The target was a CheY-like chemotaxis protein from Massilia, possibly a single domain of it.

Target sequence: MTKTDNAAKKVILVVEDLPFDAEFTLQALEKFEGSVDVDVARDGWDALVLMKQRHFDLILMDLKMPRMDGFETMILMRGYQLQYDVPLIILTNSDLHTDRERARQLGAVDYVHKSGDLARFRSALQATVEKHMRI

Starting minibinder: MDEAEILKKIWETGEKIFKDYKEKVEEKIAEGKLNKSQIKAYVAFLEGYYAFKYFMEELMEKLQ

Co-folded model of the target and the binder:
């Protein structure tokens, strides 16, 4: 790649089923263009396929997805020992404390709420990425 | 009822049963209330369930 020829780029996996949500997430990650590459999976099953093929430096995953949801995905990641020690951050519209606590107990290290204005989401996501991934 | 409809019915029945118990099992795993063997069994079940689900979706698309 261009600016970082001497260092491998970090790779972020984004797991979101809705194209609109995925696009907002990708737009927020443009701040890190040049330092990161981004792969996208449309559900937990596709995410697991990618995880078996390559290593990621950070995972951003929607909690509520209609096919394989984020909880099932985290359980399978634990069972297959995929992406051990990789920070996993939940992206969610849910305000339920039980969802956040369950996600934390299953291995999520942080949480970003998707609702509200897009500038607030972008800033929160970017801050969370910087918190958990050295760029 | 033809072969494709039989397979679809088997799948729909299995999905209904899975949905009824999924949340309870996952809650117990998160709380540390299942042992390693029980978690391994659920992992194997999930893998089989979704492999079959995606196979059925592909098959039903081709039979249209």
């Amino acid at each position: 790649m261009t600016k970082t020829d001497n260092a491998a780029k970090k790779v972020i996996l984004v797991v979101e089923d809705l194209p609109f949500d995925a696009e907002f997430t990708l737009q927020a990650l443009e701040k890190f263009e040049g330092s990161v590459d981004v792969d996208v999976a449309r559900d937990g099953w596709d995410a697991l396929v990618l995880m078996k093929q390559r290593h990621f430096d950070l995972i951003l995953m929607d909690l509520k997805m209609p096919r394989m949801d984020g909880f099932e995905t985290m359980i399978l990641m634990r069972g297959y020992q995929l992406q051990y020690d990789v920070p996993l951050i939940i992206l969610t519209n849910s305000d339920l404390h039980t969802d956040r606590e369950r996600a934390r107990q299953l291995g999520a290290v942080d949480y970003v709420h998707k609702s509200g204005d897009l500038a607030r989401f972008r800033s929160a996501l970017q801050a969370t990425v910087e918190k958990h991934m050295r760029i | 009822m033809d072969e494709a409809e039989i397979l679809k019915k088997i799948w729909e029945t299995g999905e209904k049963i899975f949905k009824d118990y999924k949340e309870k099992v996952e809650e117990k795993i998160a709380e540390g209330k299942l042992n390693k063997s029980q978690i391994k069994a659920y992992v194997a079940f999930l893998e089989g369930y979704y492999a079959f689900k995606y196979f059925m979706e592909e098959l039903m698309e081709k039979l249209q």

All structures and binding effects here were computed predictions, and none was measured.

Binding was first assessed for p.Lys22Arg/p.Glu57Lys, and the mutant was predicted to bind less strongly than the template, the best design so far (here the starting one). The edits kept a positive charge in the binder's first helix and reversed a charge in its second. Neither design docked reliably, so no contact explained the loss.

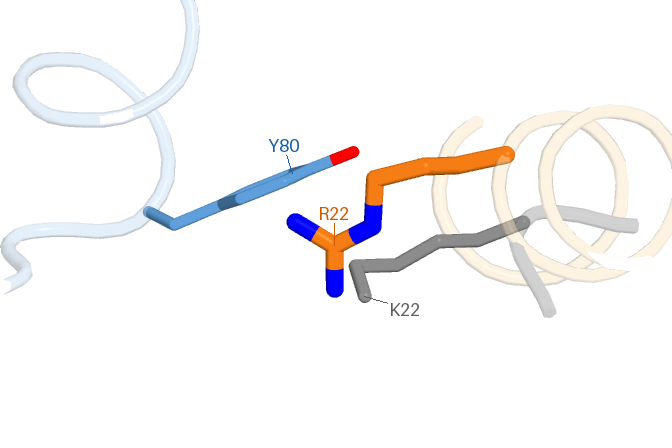
Binder p.Lys22Arg near target Tyr80, the old binder overlaid on the new pose, with the old side chain gray, the new one orange and target residues blue. Dashes in these pictures mark polar contacts in a single prediction; only those that persist from model to model count as bonds in the text.

Relative to the template, p.Ala51Asn was predicted to bind about the same. A polar amide replaced a methyl group in the second helix, and the binder's placement remained uncertain.

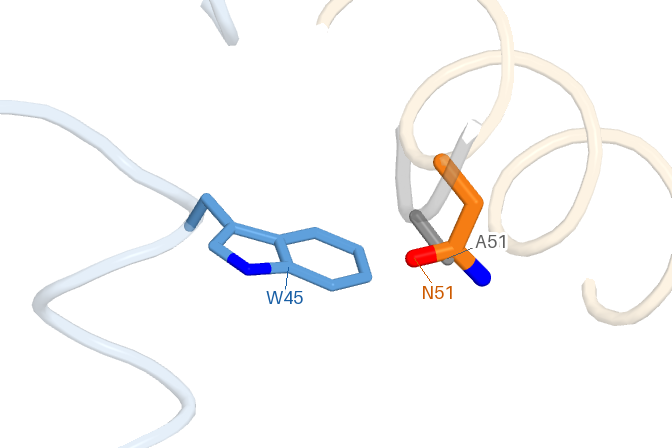
Binder p.Ala51Asn with target Trp45.

With p.Leu46Ala, predicted affinity decreased. Trimming this second-helix leucine removed hydrophobic surface that might have served in folding or binding, but there was no dependable pose to show which.

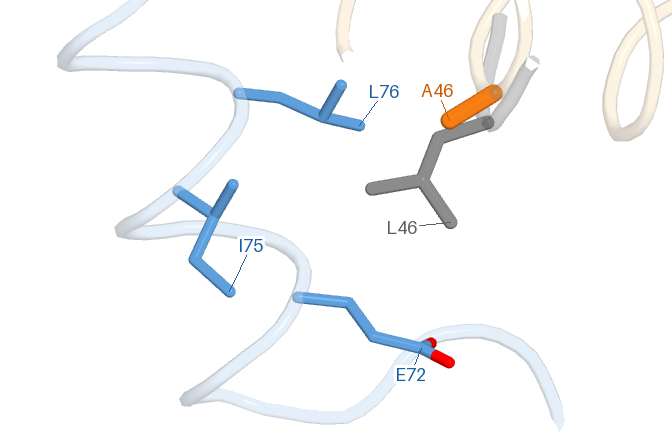
Binder p.Leu46Ala with target Glu72, Ile75 and Leu76.

When the binder underwent p.Tyr50Ser, the complex was expected to form about as readily. The second helix lost an aromatic ring, but with docking unresolved before and after, this said little about the ring's value.

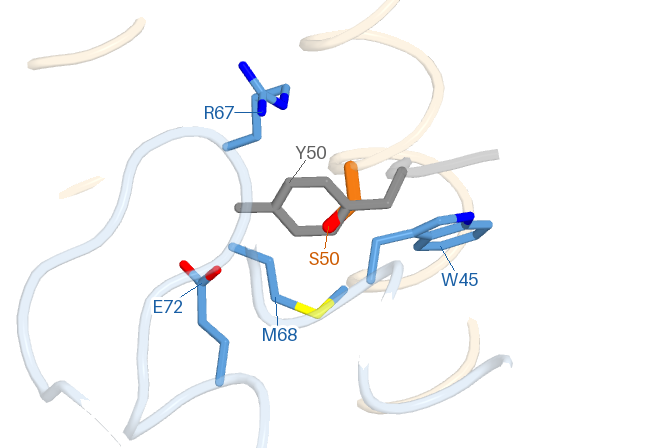
Binder p.Tyr50Ser with target Trp45, Arg67, Met68 and Glu72.

As for p.Val43Thr/p.Tyr54Glu, the modelled binding ended up much as before. Both edits made the second helix more polar, and the binder still found no definite site.

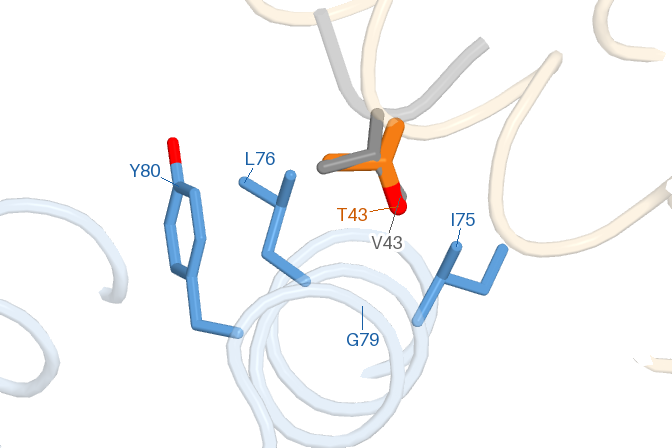
Binder p.Val43Thr with target Ile75, Leu76, Gly79 and Tyr80.

The p.Glu31Val mutant was predicted to bind about as strongly as the template. Exchanging an acid for a branched hydrophobic residue late in the first helix left the pose unsettled.

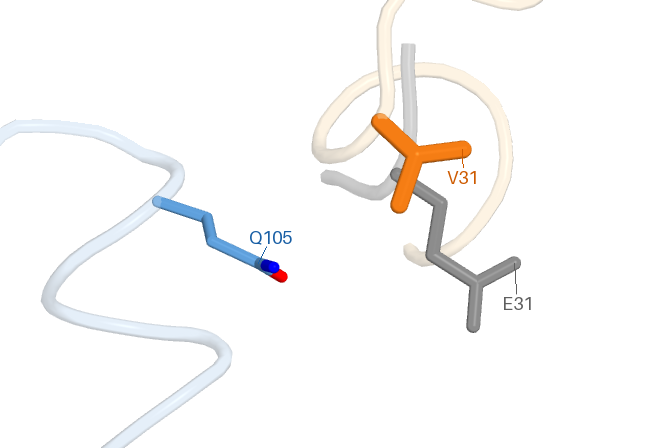
Binder p.Glu31Val with target Gln105.

Compared with the template, p.Lys22Met/p.Glu31Pro was predicted to bind worse. The first helix lost both charges and gained a proline, which cannot donate a backbone hydrogen bond. That may have disturbed the helix, though no trustworthy contacts were available to separate the edits.

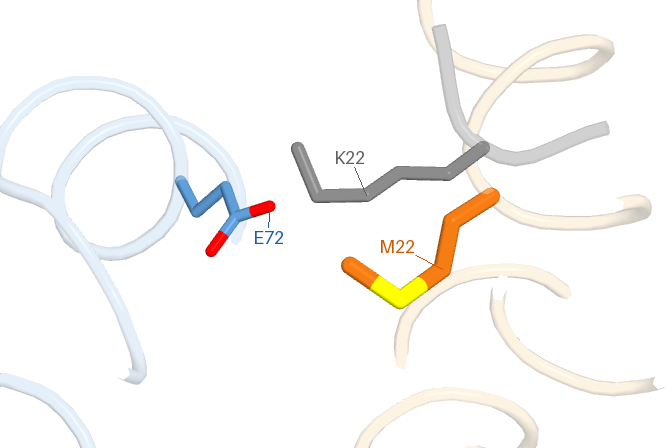
Binder p.Lys22Met near target Glu72, the old binder overlaid on the new pose.

With p.Glu26Ala/p.Glu47Pro, computed affinity fell. Each helix lost an acid, and a proline in the middle of the second could have kinked it. Docking stayed ambiguous, leaving the cause open.

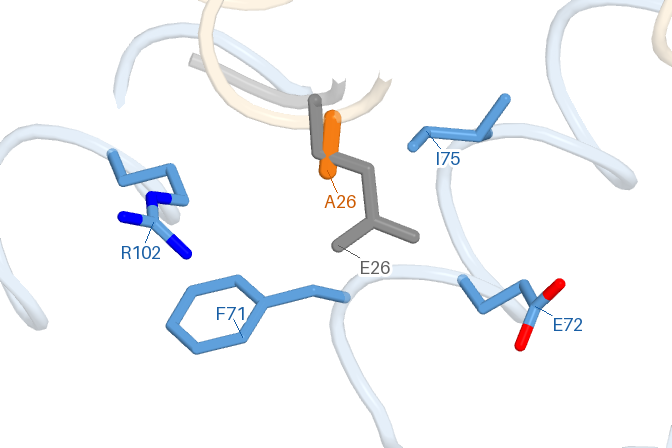
Binder p.Glu26Ala with target Phe71, Glu72, Ile75 and Arg102.

After p.Phe18Leu/p.Lys22Asn, the complex was predicted to form less readily. The first helix gave up an aromatic ring and a positive charge, again without a reliable pose. Every mutant replacing binder Lys22 had fared worse, but each carried another edit, so the lysine's role was not isolated.

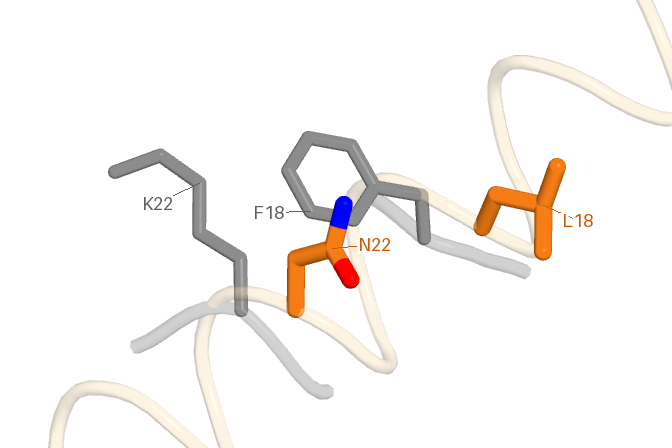
Binder p.Phe18Leu/p.Lys22Asn, the old binder overlaid on the new pose, with no target residue close enough to draw.

As for p.Val43Ala/p.Gly48Ala, the binder ended up binding better in the prediction, and this mutant became the template. It now took a well-defined position, with Ala43 of its second helix against target Leu76 and Tyr80. Binder Ala48 made no persistent contact with the target. A smaller residue at 43 may have let the helix lie closer, while replacing flexible glycine may have stiffened it. Either edit, or both, could have produced the gain.

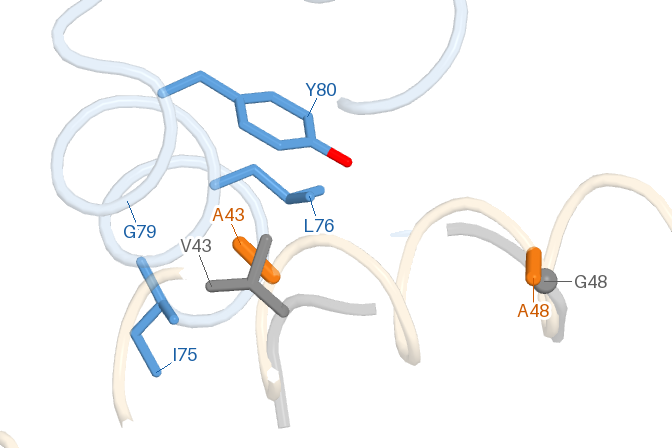
Binder p.Val43Ala/p.Gly48Ala with target Ile75, Leu76, Gly79 and Tyr80.

Binding of p.Ala43Leu/p.Ala51Leu was predicted to be far weaker than that of the template. In the template, binder Ala43 had rested on target Leu76 and Tyr80, and binder Ala51 on target Trp45. With leucine at both second-helix positions, the defined pose disappeared. The added bulk plausibly held the helix off the target at one or both sites.

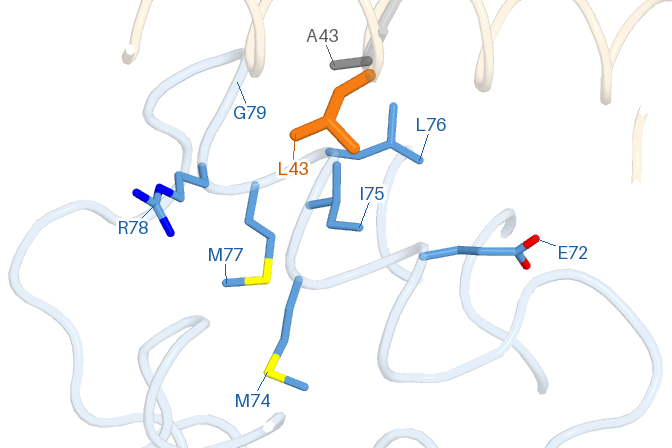
Binder p.Ala43Leu with target Glu72 and Met74 through Gly79, the mutant overlaid on the template's pose.

Relative to the template, p.Ala44Phe was expected to bind about the same. This second-helix position only grazed target Tyr80 with either side chain, so the ring added little packing. Elsewhere, the salt bridge from binder Lys22 to target Asp69 and the hydrogen bond from binder Tyr54 to target Arg67 were lost. Binder Glu26 also no longer sat near the like charge of target Asp69, which may have offset those losses. The edit was not kept.

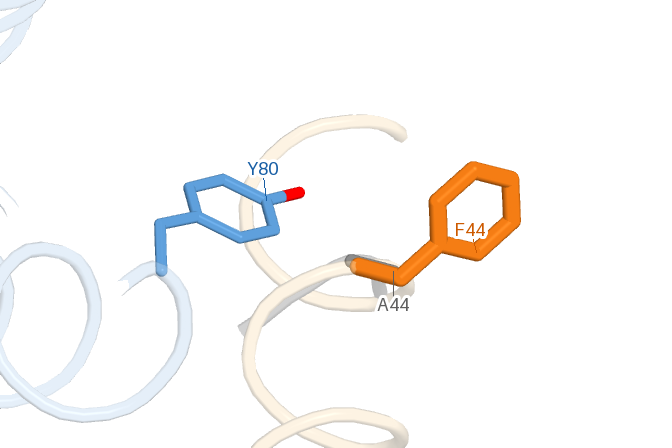
Binder p.Ala44Phe with target Tyr80.

With p.Phe18Tyr, predicted affinity increased, and the mutant became the template. Phe18, in the binder's first helix, had hardly reached target Glu72, whereas tyrosine lay against it and formed a hydrogen bond. A hydroxyl is a good donor for a carboxylate, which likely contributed to the gain.

Other contacts shifted too. Binder Ile29 gained packing against target Arg102, and binder Ala43 against target Ile75. Binder Lys22 lost its contacts with target Asp69 and Glu72, and binder Glu26 was no longer close to that repelling aspartate.

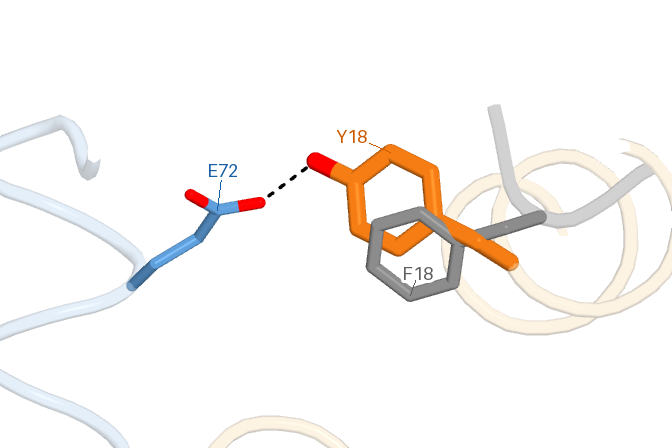
Binder p.Phe18Tyr with target Glu72.

When the binder underwent p.Glu47Lys/p.Ala51Leu, the complex was expected to form about as readily, and the template was retained. Binder Glu47 had touched target Trp45 and Tyr80, hydrogen-bonded to the latter and formed a salt bridge with target Lys52. Lysine, unable to pair with another positive charge, kept only the packing on Tyr80. Binder Leu51 met target Trp45, as alanine had.

Possibly in compensation, binder Lys22 regained its bridge to target Asp69, and binder Ala43 picked up contacts with target Gly79 and Tyr80. Since Leu51 was tolerated here, Leu43 looked the likelier cause of the earlier loss with both leucines.

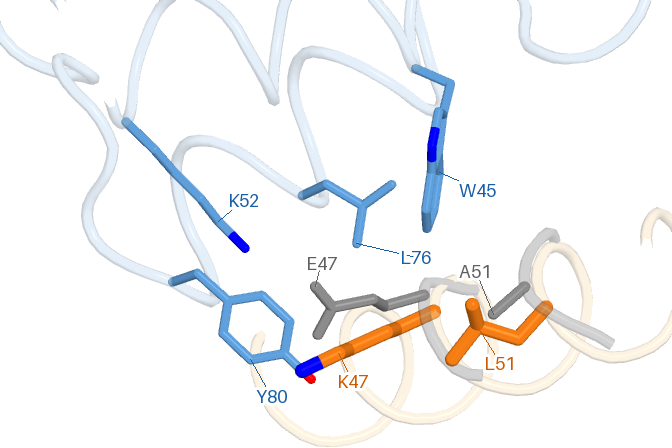
Binder p.Glu47Lys/p.Ala51Leu with target Trp45, Lys52, Leu76 and Tyr80.

As for p.Tyr18Arg/p.Tyr50Lys, the modelled binding ended up far worse. Both binder tyrosines, one on each helix, had hydrogen-bonded to target Glu72. Tyr50 had also nestled among target Trp45, Arg67, Met68 and Glu72 and bonded to the Arg67 backbone. The mutant could no longer be placed with confidence. Flexible basic side chains could in principle pair with a glutamate, but apparently could not replace the rings' packing, and Lys50 might have been repelled by target Arg67. The edits' separate shares were unknown.

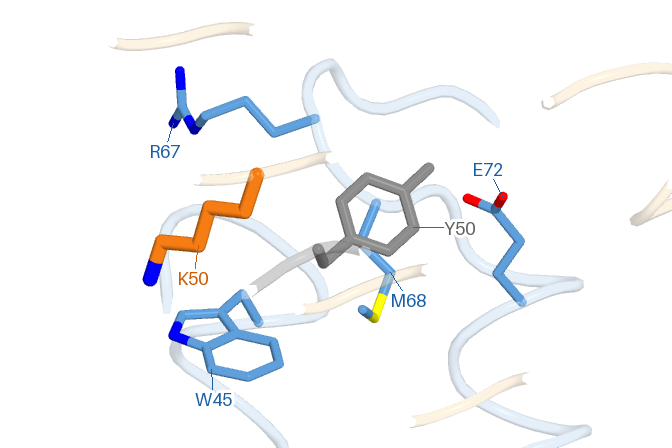
Binder p.Tyr50Lys with target Trp45, Arg67, Met68 and Glu72.

The p.Tyr50Phe mutant was predicted to bind about as strongly as the template and was not carried forward. Phenylalanine kept the packing against target Trp45, Arg67, Met68 and Glu72 but lost the hydrogen bonds to Glu72 and the Arg67 backbone. In the docked binder, the ring therefore seemed to matter more than the hydroxyl, although a restored salt bridge from binder Lys22 to target Asp69 may have masked a cost.

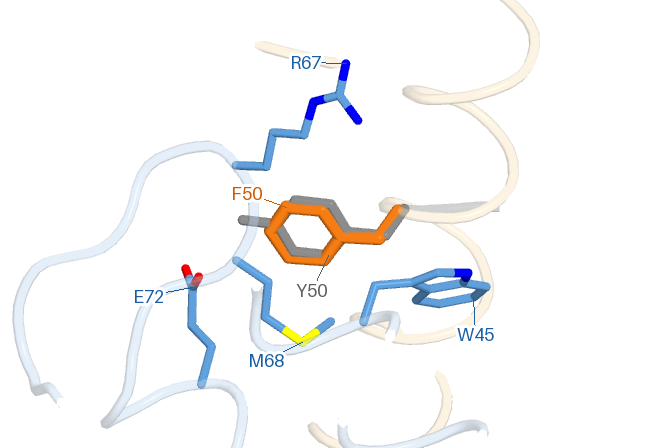
Binder p.Tyr50Phe with target Trp45, Arg67, Met68 and Glu72.

Compared with the template, p.Ala30Asp/p.Tyr54Phe was predicted to bind better, and both edits were kept. Ala30, in the binder's first helix, had made no lasting target contact, while aspartate lay against target Arg102 and formed a salt bridge with it. In the second helix, Phe54 preserved the packing on target Trp45 and Arg67 but lost tyrosine's hydrogen bond to Arg67. Binder Lys22 also regained its bridge to target Asp69, and binder Ile29 reached target Gln105. The new charge pair was a plausible source of the gain, but neither edit was tested alone.

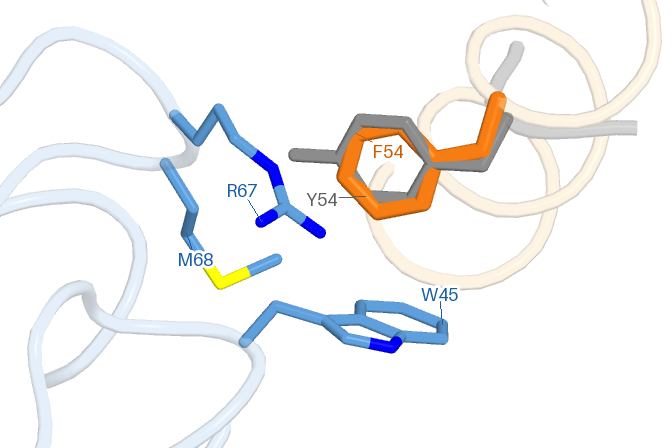
Binder p.Tyr54Phe with target Trp45, Arg67 and Met68.

The best design overall carried p.Phe18Tyr/p.Ala30Asp/p.Val43Ala/p.Gly48Ala/p.Tyr54Phe. It had a confidently modelled interface and was predicted to bind far better than the starting design.

Final minibinder: MDEAEILKKIWETGEKIYKDYKEKVEEKIDEGKLNKSQIKAYAAFLEAYYAFKFFMEELMEKLQ

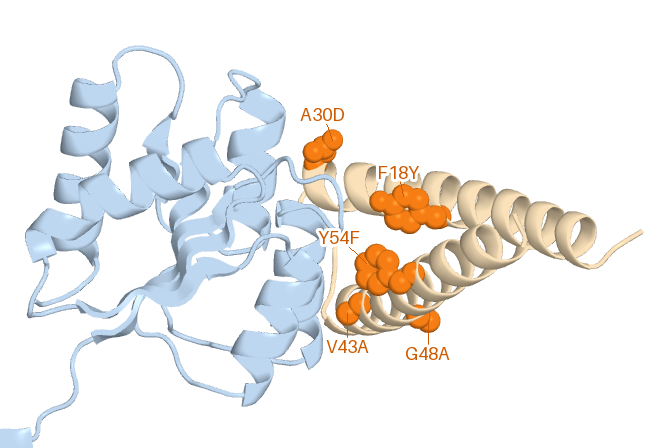
The whole final complex, with the target pale blue, the binder pale orange and side chains differing from the start as orange spheres.

The predictions favored a binder whose second helix laid nonpolar side chains across the target's surface. Binder Ile39 met target Arg78, binder Tyr42 met target Ile75, and binder Ala43 and Leu46 covered target Ile75 and Leu76. A small residue appeared to suit position 43, accompanied by a helix-favoring alanine at 48. Aromatic rings at binder positions 50 and 54 packed against target Trp45 and Arg67, and neither seemed to need its hydroxyl.

Around that patch, the predictions favored complementary polar groups, most clearly a tyrosine at binder position 18 to hydrogen-bond with target Glu72. Acids at binder positions 26 and 30 paired with target Arg102, next to binder Ile29 packing on target Arg102, Gln105 and Leu106. The salt bridges from binder Lys22 to target Asp69 and from binder Glu47 to target Lys52 fitted the site, though each could be lost without a net predicted penalty. The predictions argued against trimming binder Leu46 to alanine and, from paired edits only, against bulk at 43, prolines in the helices and basic residues in place of the rings at 18 and 50.